The target is a GNAT family N-acetyltransferase from Actinomycetes.

Target sequence: MRQRVRLVHPAGTPCPDEQHGSPRWIVEDGRILGGIALRHKFDDDIGQIGYGVRPSARRRGLAGWALGEMLKEAREALDLDRVLIPCLADNAASARTIERNGGFLECIRDTEYGPVRRYWITLDR

Starting binder sequence: MSDEEEDYDALSKLDLLFDKLEFVAKNKKKLREIIKEIEKIAKKHPESPVVQAKGKVYKDIFEEYLK

Here is the predicted structure of the unmutated complex.
Amino acid sequence: MRQRVRLVHPAGTPCPDEQHGSPRWIVEDGRILGGIALRHKFDDDIGQIGYGVRPSARRRGLAGWALGEMLKEAREALDLDRVLIPCLADNAASARTIERNGGFLECIRDTEYGPVRRYWITLDR
Amino acid sequence: MSDEEEDYDALSKLDLLFDKLEFVAKNKKKLREIIKEIEKIAKKHPESPVVQAKGKVYKDIFEEYLK
Repeated sequence: MRQRVRLVHPAGTPCPDEQHGSPRWIVEDGRILGGIALRHKFDDDIGQIGYGVRPSARRRGLAGWALGEMLKEAREALDLDRVLIPCLADNAASARTIERNGGFLECIRDTEYGPVRRYWITLDR
Repeated sequence: MSDEEEDYDALSKLDLLFDKLEFVAKNKKKLREIIKEIEKIAKKHPESPVVQAKGKVYKDIFEEYLK
């Protein structure tokens, strides 16, 4: 079933400057279930990878799968040793997803969105 | 060309709003603010099918978080 799910360039998204990065839709059978973005510019509060999945499409491993695919792209596109991926401190599902992808917890920081766990993932080549 | 540049700006703004999804997922006030911003962008581009379609998709997704 996950083989029918794809990351797709959003319709009408031009190639933005390096600050905006590489957004993708998570698509199944022509339906957009969520998105994931790789940000080329470092943002200390929201990090370099962010994602979201519709509540109705959760608990299918889509976030973890999408994160894995985006990490492959980050290794190729950014030439970085690691990426910053934060999640809300009270989002246990997202924390597990990041940790299962090799996330190392640096700290919890207050942001405009509330407390955020800051994870680093090493880009192993 | 001018229409493409206006659509580009609107589509880029929609993508930036969508990028905030996981950070606002449990904040109903911020969810409603983002939905209103999506509606505002769509109102400025009533003749653009791509702005209308992307805006509707993103609005529907944010509205699922309010349920």

All structures and effects here were computed rather than measured, each effect by comparing predicted interfaces.

Step 1 applied F23Y + I61T to the starting design, the initial baseline, and was predicted to weaken binding greatly. The binder's Phe23 had sat in a largely hydrophobic pocket formed by the target's Ile46, Pro86, Cys87, Leu88, Tyr113 and Val116, while its Ile61 lay against target Arg54. The variant could not be placed reliably, so neither the added hydroxyl nor the smaller, more polar threonine could be singled out.

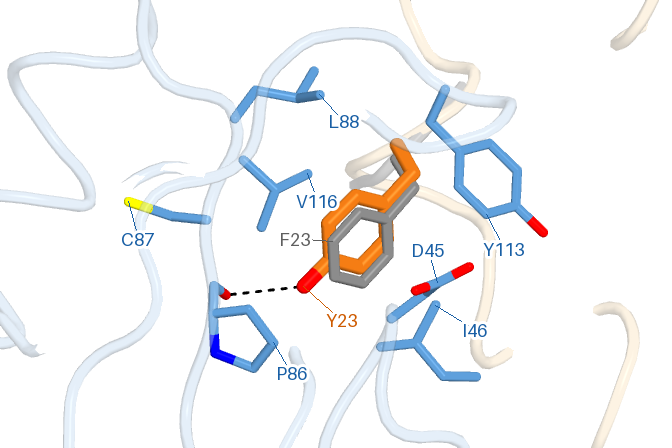
F23Y beside target Ile46, Leu88 and Tyr113, with the old side chain gray, the new one orange and target residues blue. Each close-up shows one of several predicted models, with close polar atoms joined by dashes; only those that persist from model to model count as bonds in the text.

Step 2, F23I + D60Y, was computed to be highly unfavorable and gave no trustworthy bound structure. Isoleucine is hydrophobic but lacks the reach and flat face of a phenyl ring, so it may have filled the pocket poorly. However, binder Asp60, which had only grazed target Arg54, also became much bulkier.

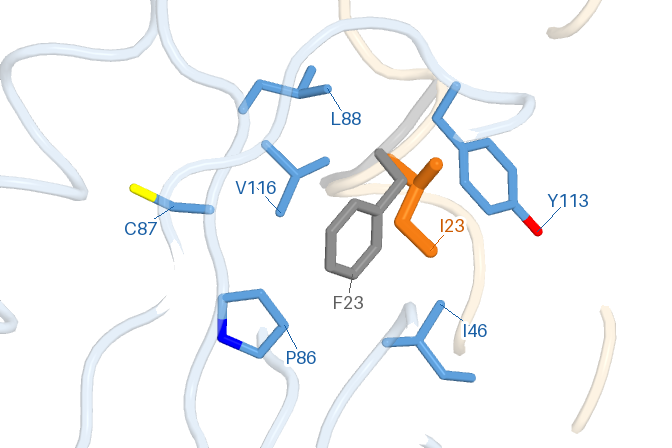
F23I, overlaid on the earlier design's pose, among target Ile46, Pro86, Leu88 and Tyr113.

In step 3, E22N + Y65W was predicted to strengthen binding. On the binder's first helix, Asn22 kept the glutamate's contact with target Tyr51 and added a hydrogen bond to Ser94. On its third helix, Trp65 gave up the tyrosine's hydrogen bond to target Arg58, but still bonded to the Val53 backbone and rested on Pro55 and Arg58. Either the neutral amide or the broader ring could have helped, and both entered the new baseline.

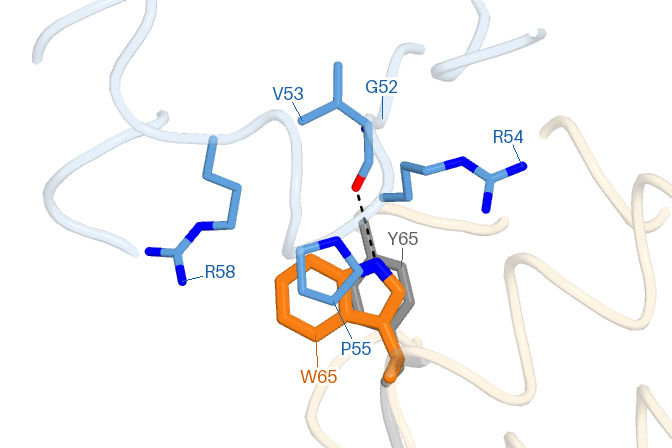
Y65W with target Val53, Pro55 and Arg58.

Step 4 introduced E64W + W65Y, which was predicted to be severely damaging. Binder Glu64 had formed a salt bridge with target Arg54 and hydrogen bonds with Ser56. Tryptophan replaced these with packing that extended to Leu33 and Gly34, and the binder shifted, its Tyr65 no longer bonding to the target's Val53 backbone. Since the starting design had accommodated Tyr65, exchanging the acid for a bulky ring was the likelier cause.

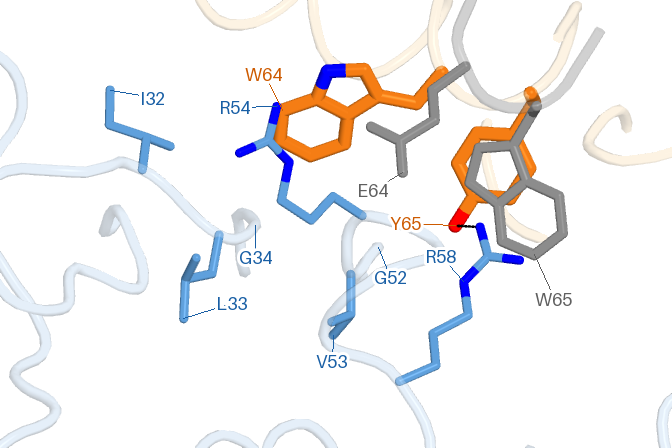
E64W + W65Y near target Leu33, Gly34, Arg54 and Arg58.

Step 5, Y8Q + S12G, left predicted binding essentially unchanged. Gln8 only brushed target Pro14, where the tyrosine had packed, and Gly12 of the binder lost the serine's hydrogen bond to target His20. These contacts near the binder's N-terminus apparently contributed little, and the baseline stayed.

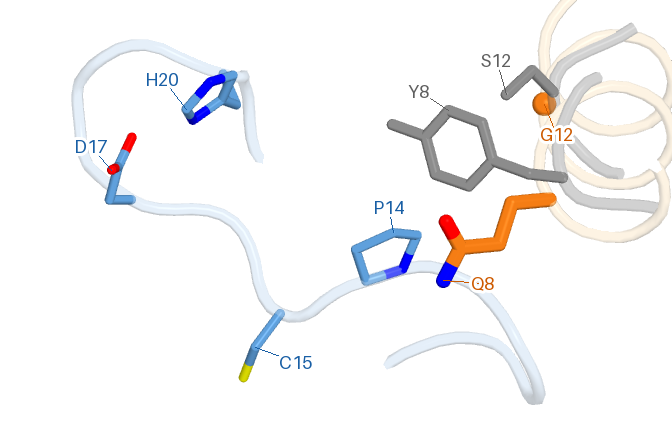
Y8Q + S12G beside target Pro14 and His20.

For step 6, L21Y + E64Q was computed to be very unfavorable, with no dependable pose. Binder Leu21 had lain against target Gly52, where a close approach to the backbone may leave little room for a ring. Glutamine at 64 preserved the glutamate's shape but removed the charge that paired with target Arg54. Either change could have been responsible.

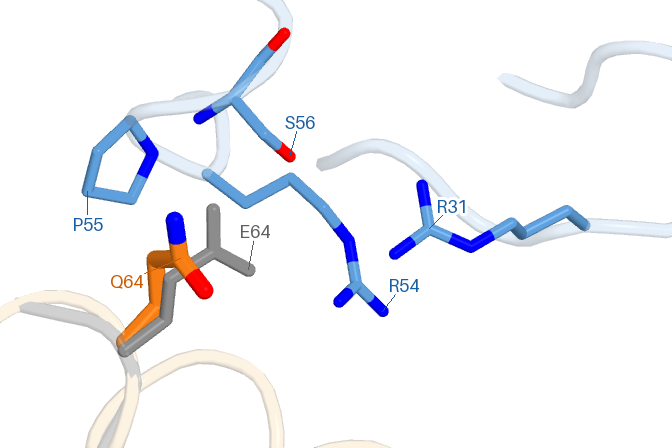
E64Q, superimposed on the earlier design's pose, with target Arg54, Pro55 and Ser56.

Step 7 combined D15V + W65H and was predicted to weaken binding. Val15 could not reproduce the aspartate's hydrogen bond to target Thr13 and made no stable contact. The smaller His65 stayed on target Pro55 and hydrogen-bonded to Arg58, but lost the bond to Val53. A few contacts elsewhere also rearranged, leaving the source of the penalty uncertain.

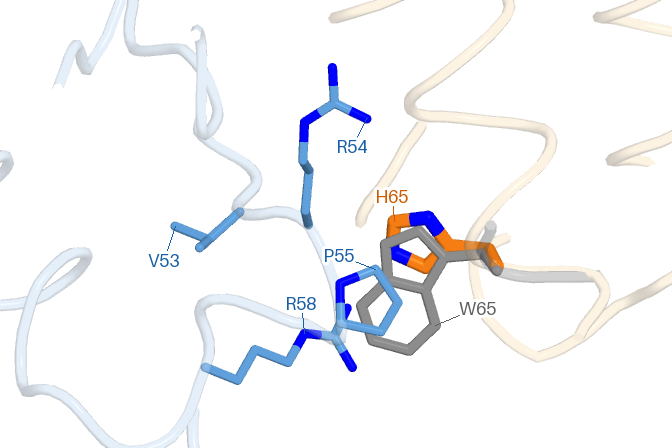
W65H with target Val53, Pro55 and Arg58.

The mutations of step 8, K30L + W65F, were predicted to be tolerated, without gain. On the binder's second helix, Leu30 lost the lysine's salt bridge to target Glu112 and most of its contact with Tyr113. Phe65 could not donate a hydrogen bond to target Val53, yet its ring covered Arg54, Pro55 and Arg58. This suggested that neither polar interaction was essential.

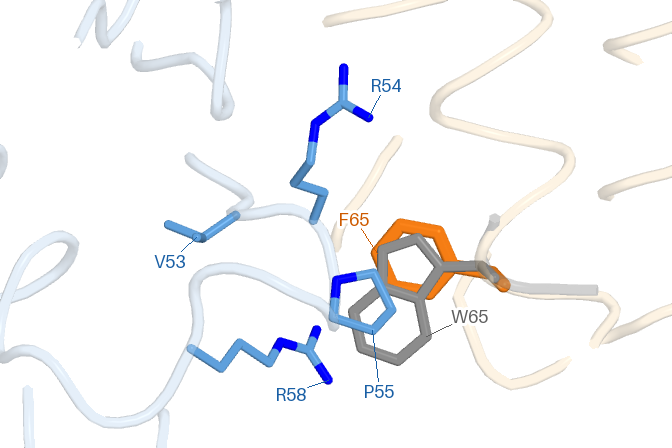
W65F with target Val53, Arg54, Pro55 and Arg58.

With F23Y + Y58W, step 9 was computed to be unfavorable. Binder Tyr23 hydrogen-bonded to the target's Pro86 backbone but no longer packed against Ile46 or Cys87. Binder Trp58 still touched target Trp25 and reached Gly35, though without the tyrosine's hydrogen bond. Several first-helix contacts changed as well, so the larger rings may have disturbed how the binder sat.

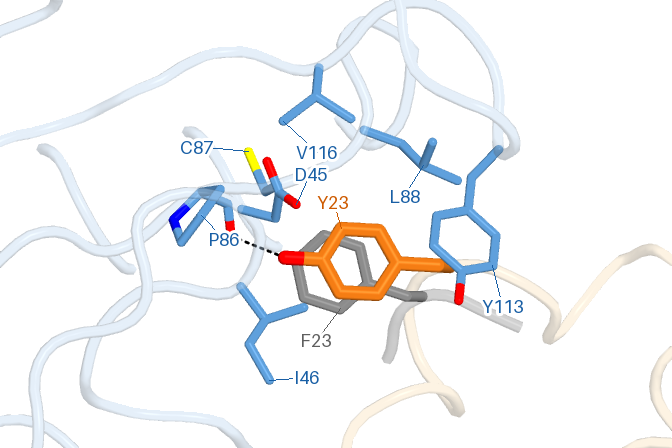
F23Y among target Ile46, Pro86, Cys87, Leu88 and Tyr113.

In step 10, E6K + D15V was predicted to weaken binding sharply, and no credible pose emerged. Binder Glu6 had made no lasting contact with the target, whereas Asp15 had bonded to target Thr13. This second setback involving Val15 cast suspicion on it, perhaps because valine is nonpolar and a poor helix former. The charge reversal at 6 could also have contributed.

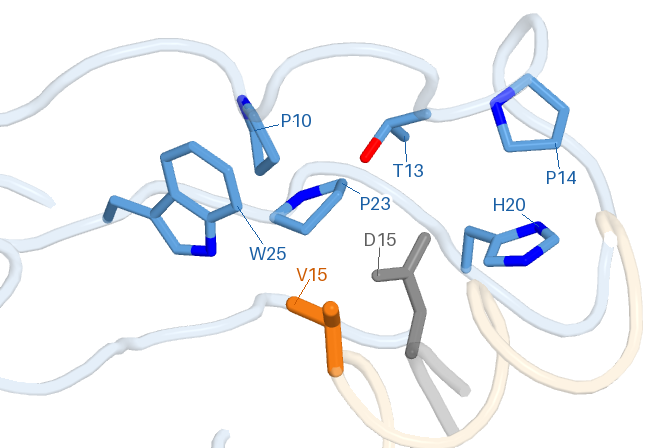
D15V, laid onto the earlier design's pose, near target Thr13, Pro14 and Pro23.

Step 11, L21Q + E64A, was predicted to be highly damaging and likewise lacked a reliable structure. Glutamine put a polar group where binder Leu21 had covered target Gly52, and alanine removed the carboxylate serving target Arg54 and Ser56. Every variant so far without an acid at 64 had fared badly, although each carried a second mutation.

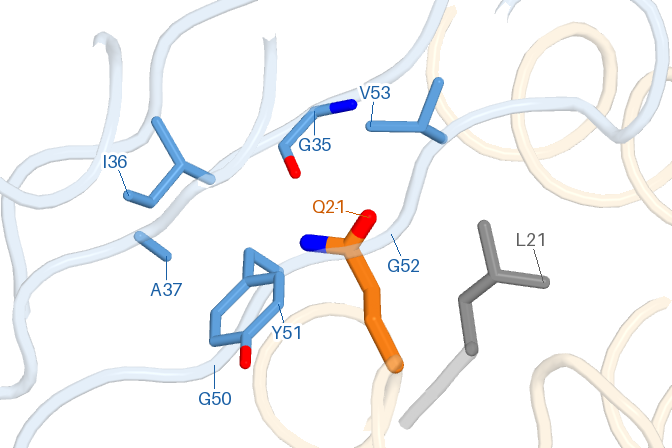
L21Q near target Gly50, Tyr51 and Gly52.

Step 12 paired D19S + W65H and was computed to be about neutral. Binder Ser19 traded the aspartate's salt bridge with target Arg39 for a hydrogen bond, and also touched Gly50. His65 made the same contacts as in step 7. Unless the serine was masking a cost, histidine was acceptable here, which pointed further toward Val15 as the earlier problem.

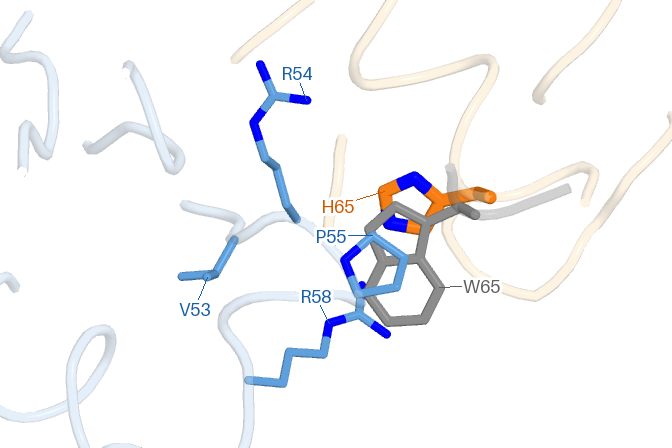
W65H beside target Pro55 and Arg58.

In step 13, D19S + K54R was predicted to be advantageous. The binder's new Arg54 kept the lysine's contact with target Trp25 and its hydrogen bond to the Ala11 backbone, lost the bond to Thr13, and gained packing on Pro10. Its broad, flat guanidinium group plausibly suited these ring-shaped neighbors. Ser19 now only skimmed the target, so arginine seemed the likelier contributor, though it was never tested alone.

Other contacts moved too. Binder Asn22 switched its hydrogen bond from target Ser94 to the Tyr51 backbone, and binder Asp15 left Thr13 to rest on target Pro23, indicating that its old hydrogen bond was dispensable. Both mutations were carried into the baseline.

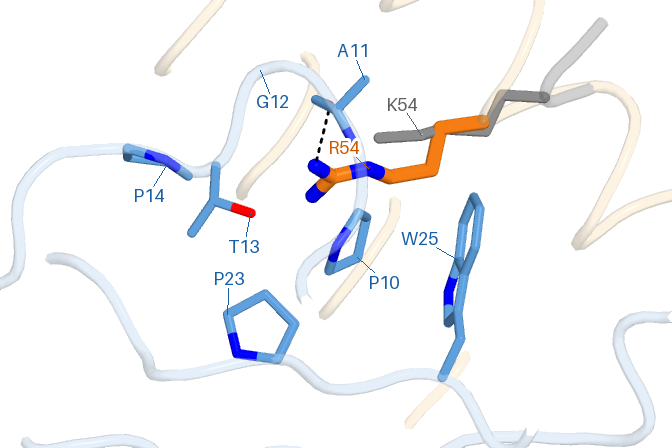
K54R with target Pro10, Ala11, Thr13 and Trp25.

Step 14, Y8Q + K30R, made no appreciable difference to predicted binding. Binder Gln8 touched target Pro14 and hydrogen-bonded to the Gly12 backbone. Binder Arg30 stayed on target Tyr113 and added a salt bridge and a backbone hydrogen bond with Glu112. Such peripheral polar contacts may only have repaid the cost of displacing water.

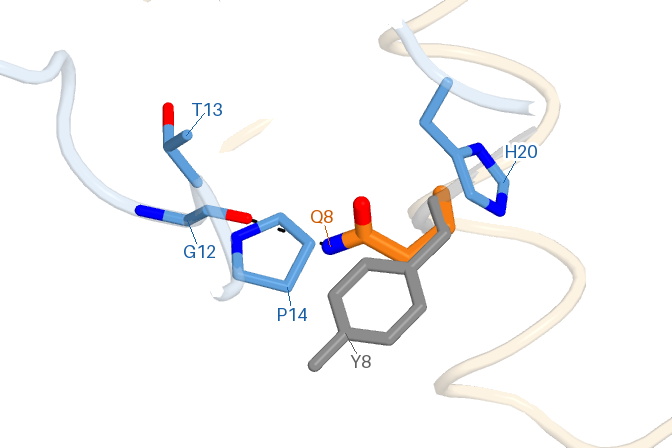
Y8Q beside target Gly12 and Pro14.

For step 15, K30R + A53E was computed to be neither favorable nor unfavorable. Binder Arg30 again engaged target Glu112, and binder Glu53 reached target Trp25, which the alanine had not steadily contacted. The extra contacts brought no evident benefit, and neither mutation was kept.

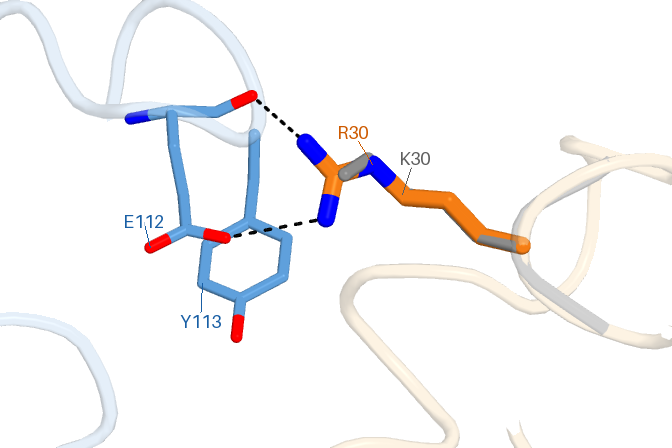
K30R with target Glu112 and Tyr113.

Step 16 brought Y8Q + E64D, which was predicted to be tolerated but no better than the baseline. Gln8 behaved as in step 14. The shorter Asp64 lost the hydrogen bonds to target Ser56 but kept the salt bridge to target Arg54, which binder Asp60 now joined. Set against tryptophan, glutamine and alanine, this suggested that negative charge mattered more than the bonds to Ser56.

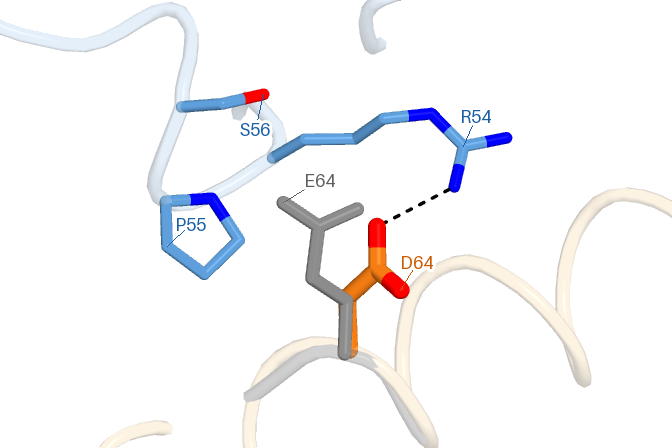
E64D with target Arg54, Pro55 and Ser56.

In step 17, F23Y + E64D left predicted binding about level, and the baseline was retained. Asp64 again paired with target Arg54. This time binder Tyr23 preserved all the phenylalanine's packing while bonding to the target's Pro86 backbone. The pocket could therefore hold a hydroxyl, and the losses in steps 1 and 9 may have come from I61T and Y58W, or from the different baselines.

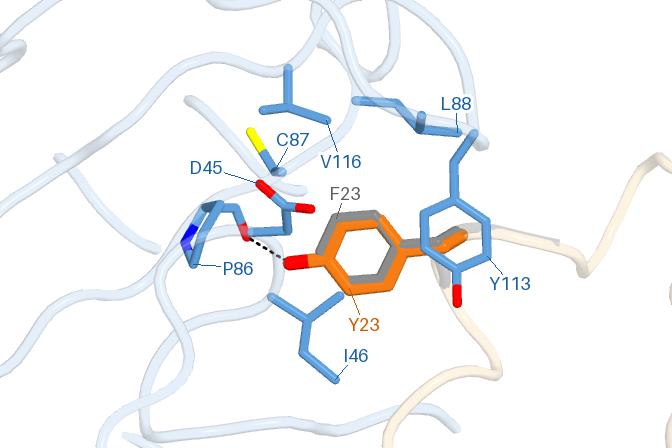
F23Y surrounded by target Ile46, Pro86, Leu88, Tyr113 and Val116.

Step 18, K30Y + V57W, was predicted to weaken binding drastically. Binder Tyr30 stayed on target Tyr113 and bonded to the Glu112 backbone. Trp57, however, abandoned the valine's contacts with target Trp25 and Ile32 and lay on Pro10, which the binder's Arg54 no longer touched. As position 30 had accepted other residues, crowding by the tryptophan was the more plausible cause.

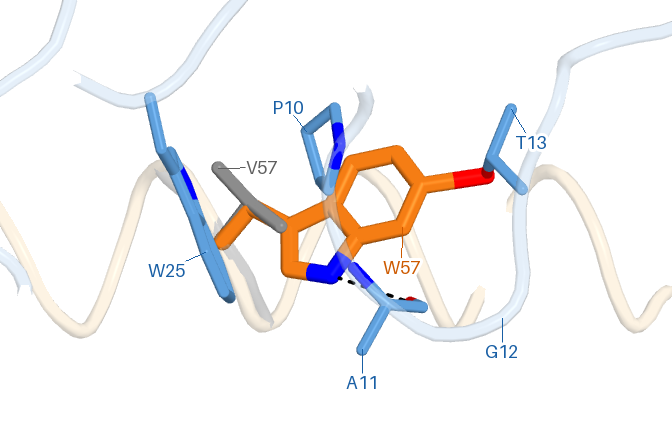
V57W, with the old binder laid onto the new pose, near target Pro10, Ala11 and Trp25.

The best design overall came from step 13 and carried D19S + E22N + K54R + Y65W. It had a confidently modelled interface and was predicted to bind far more strongly than the starting design.

Final binder sequence: MSDEEEDYDALSKLDLLFSKLNFVAKNKKKLREIIKEIEKIAKKHPESPVVQARGKVYKDIFEEWLK

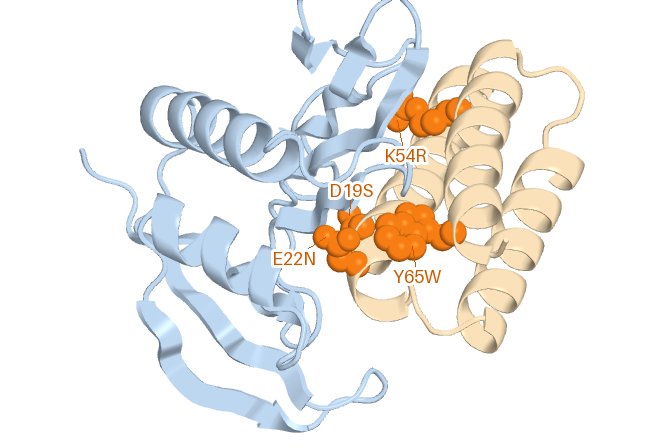
The final complex, with the target pale blue, the binder pale orange and side chains that differ from the start as orange spheres.

Because mutations always came in pairs, the preferences of single positions remained inferences. On the binder's first helix, the predictions favored phenylalanine, or in one setting tyrosine, at 23 for the pocket around target Leu88 and Tyr113. They also favored leucine at 21 against target Gly52, asparagine at 22 beside Tyr51, and aspartate over valine at 15.

On the third helix, they favored an acid at 64 facing target Arg54, and a ring at 65 over target Pro55, with tryptophan retained and phenylalanine or histidine apparently acceptable. Around target Trp25, the preferred binder residues were arginine at 54, a compact valine at 57 and tyrosine at 58. Binder positions 8, 12, 19, 30 and 53 appeared more permissive, and extra polar contacts at the edges earned little.

The changes to avoid, on these predictions, were removing the charge at 64, the ring at 23 or the leucine at 21, placing valine at 15 or threonine at 61, and crowding the Trp25 region with tryptophan at 57 or 58.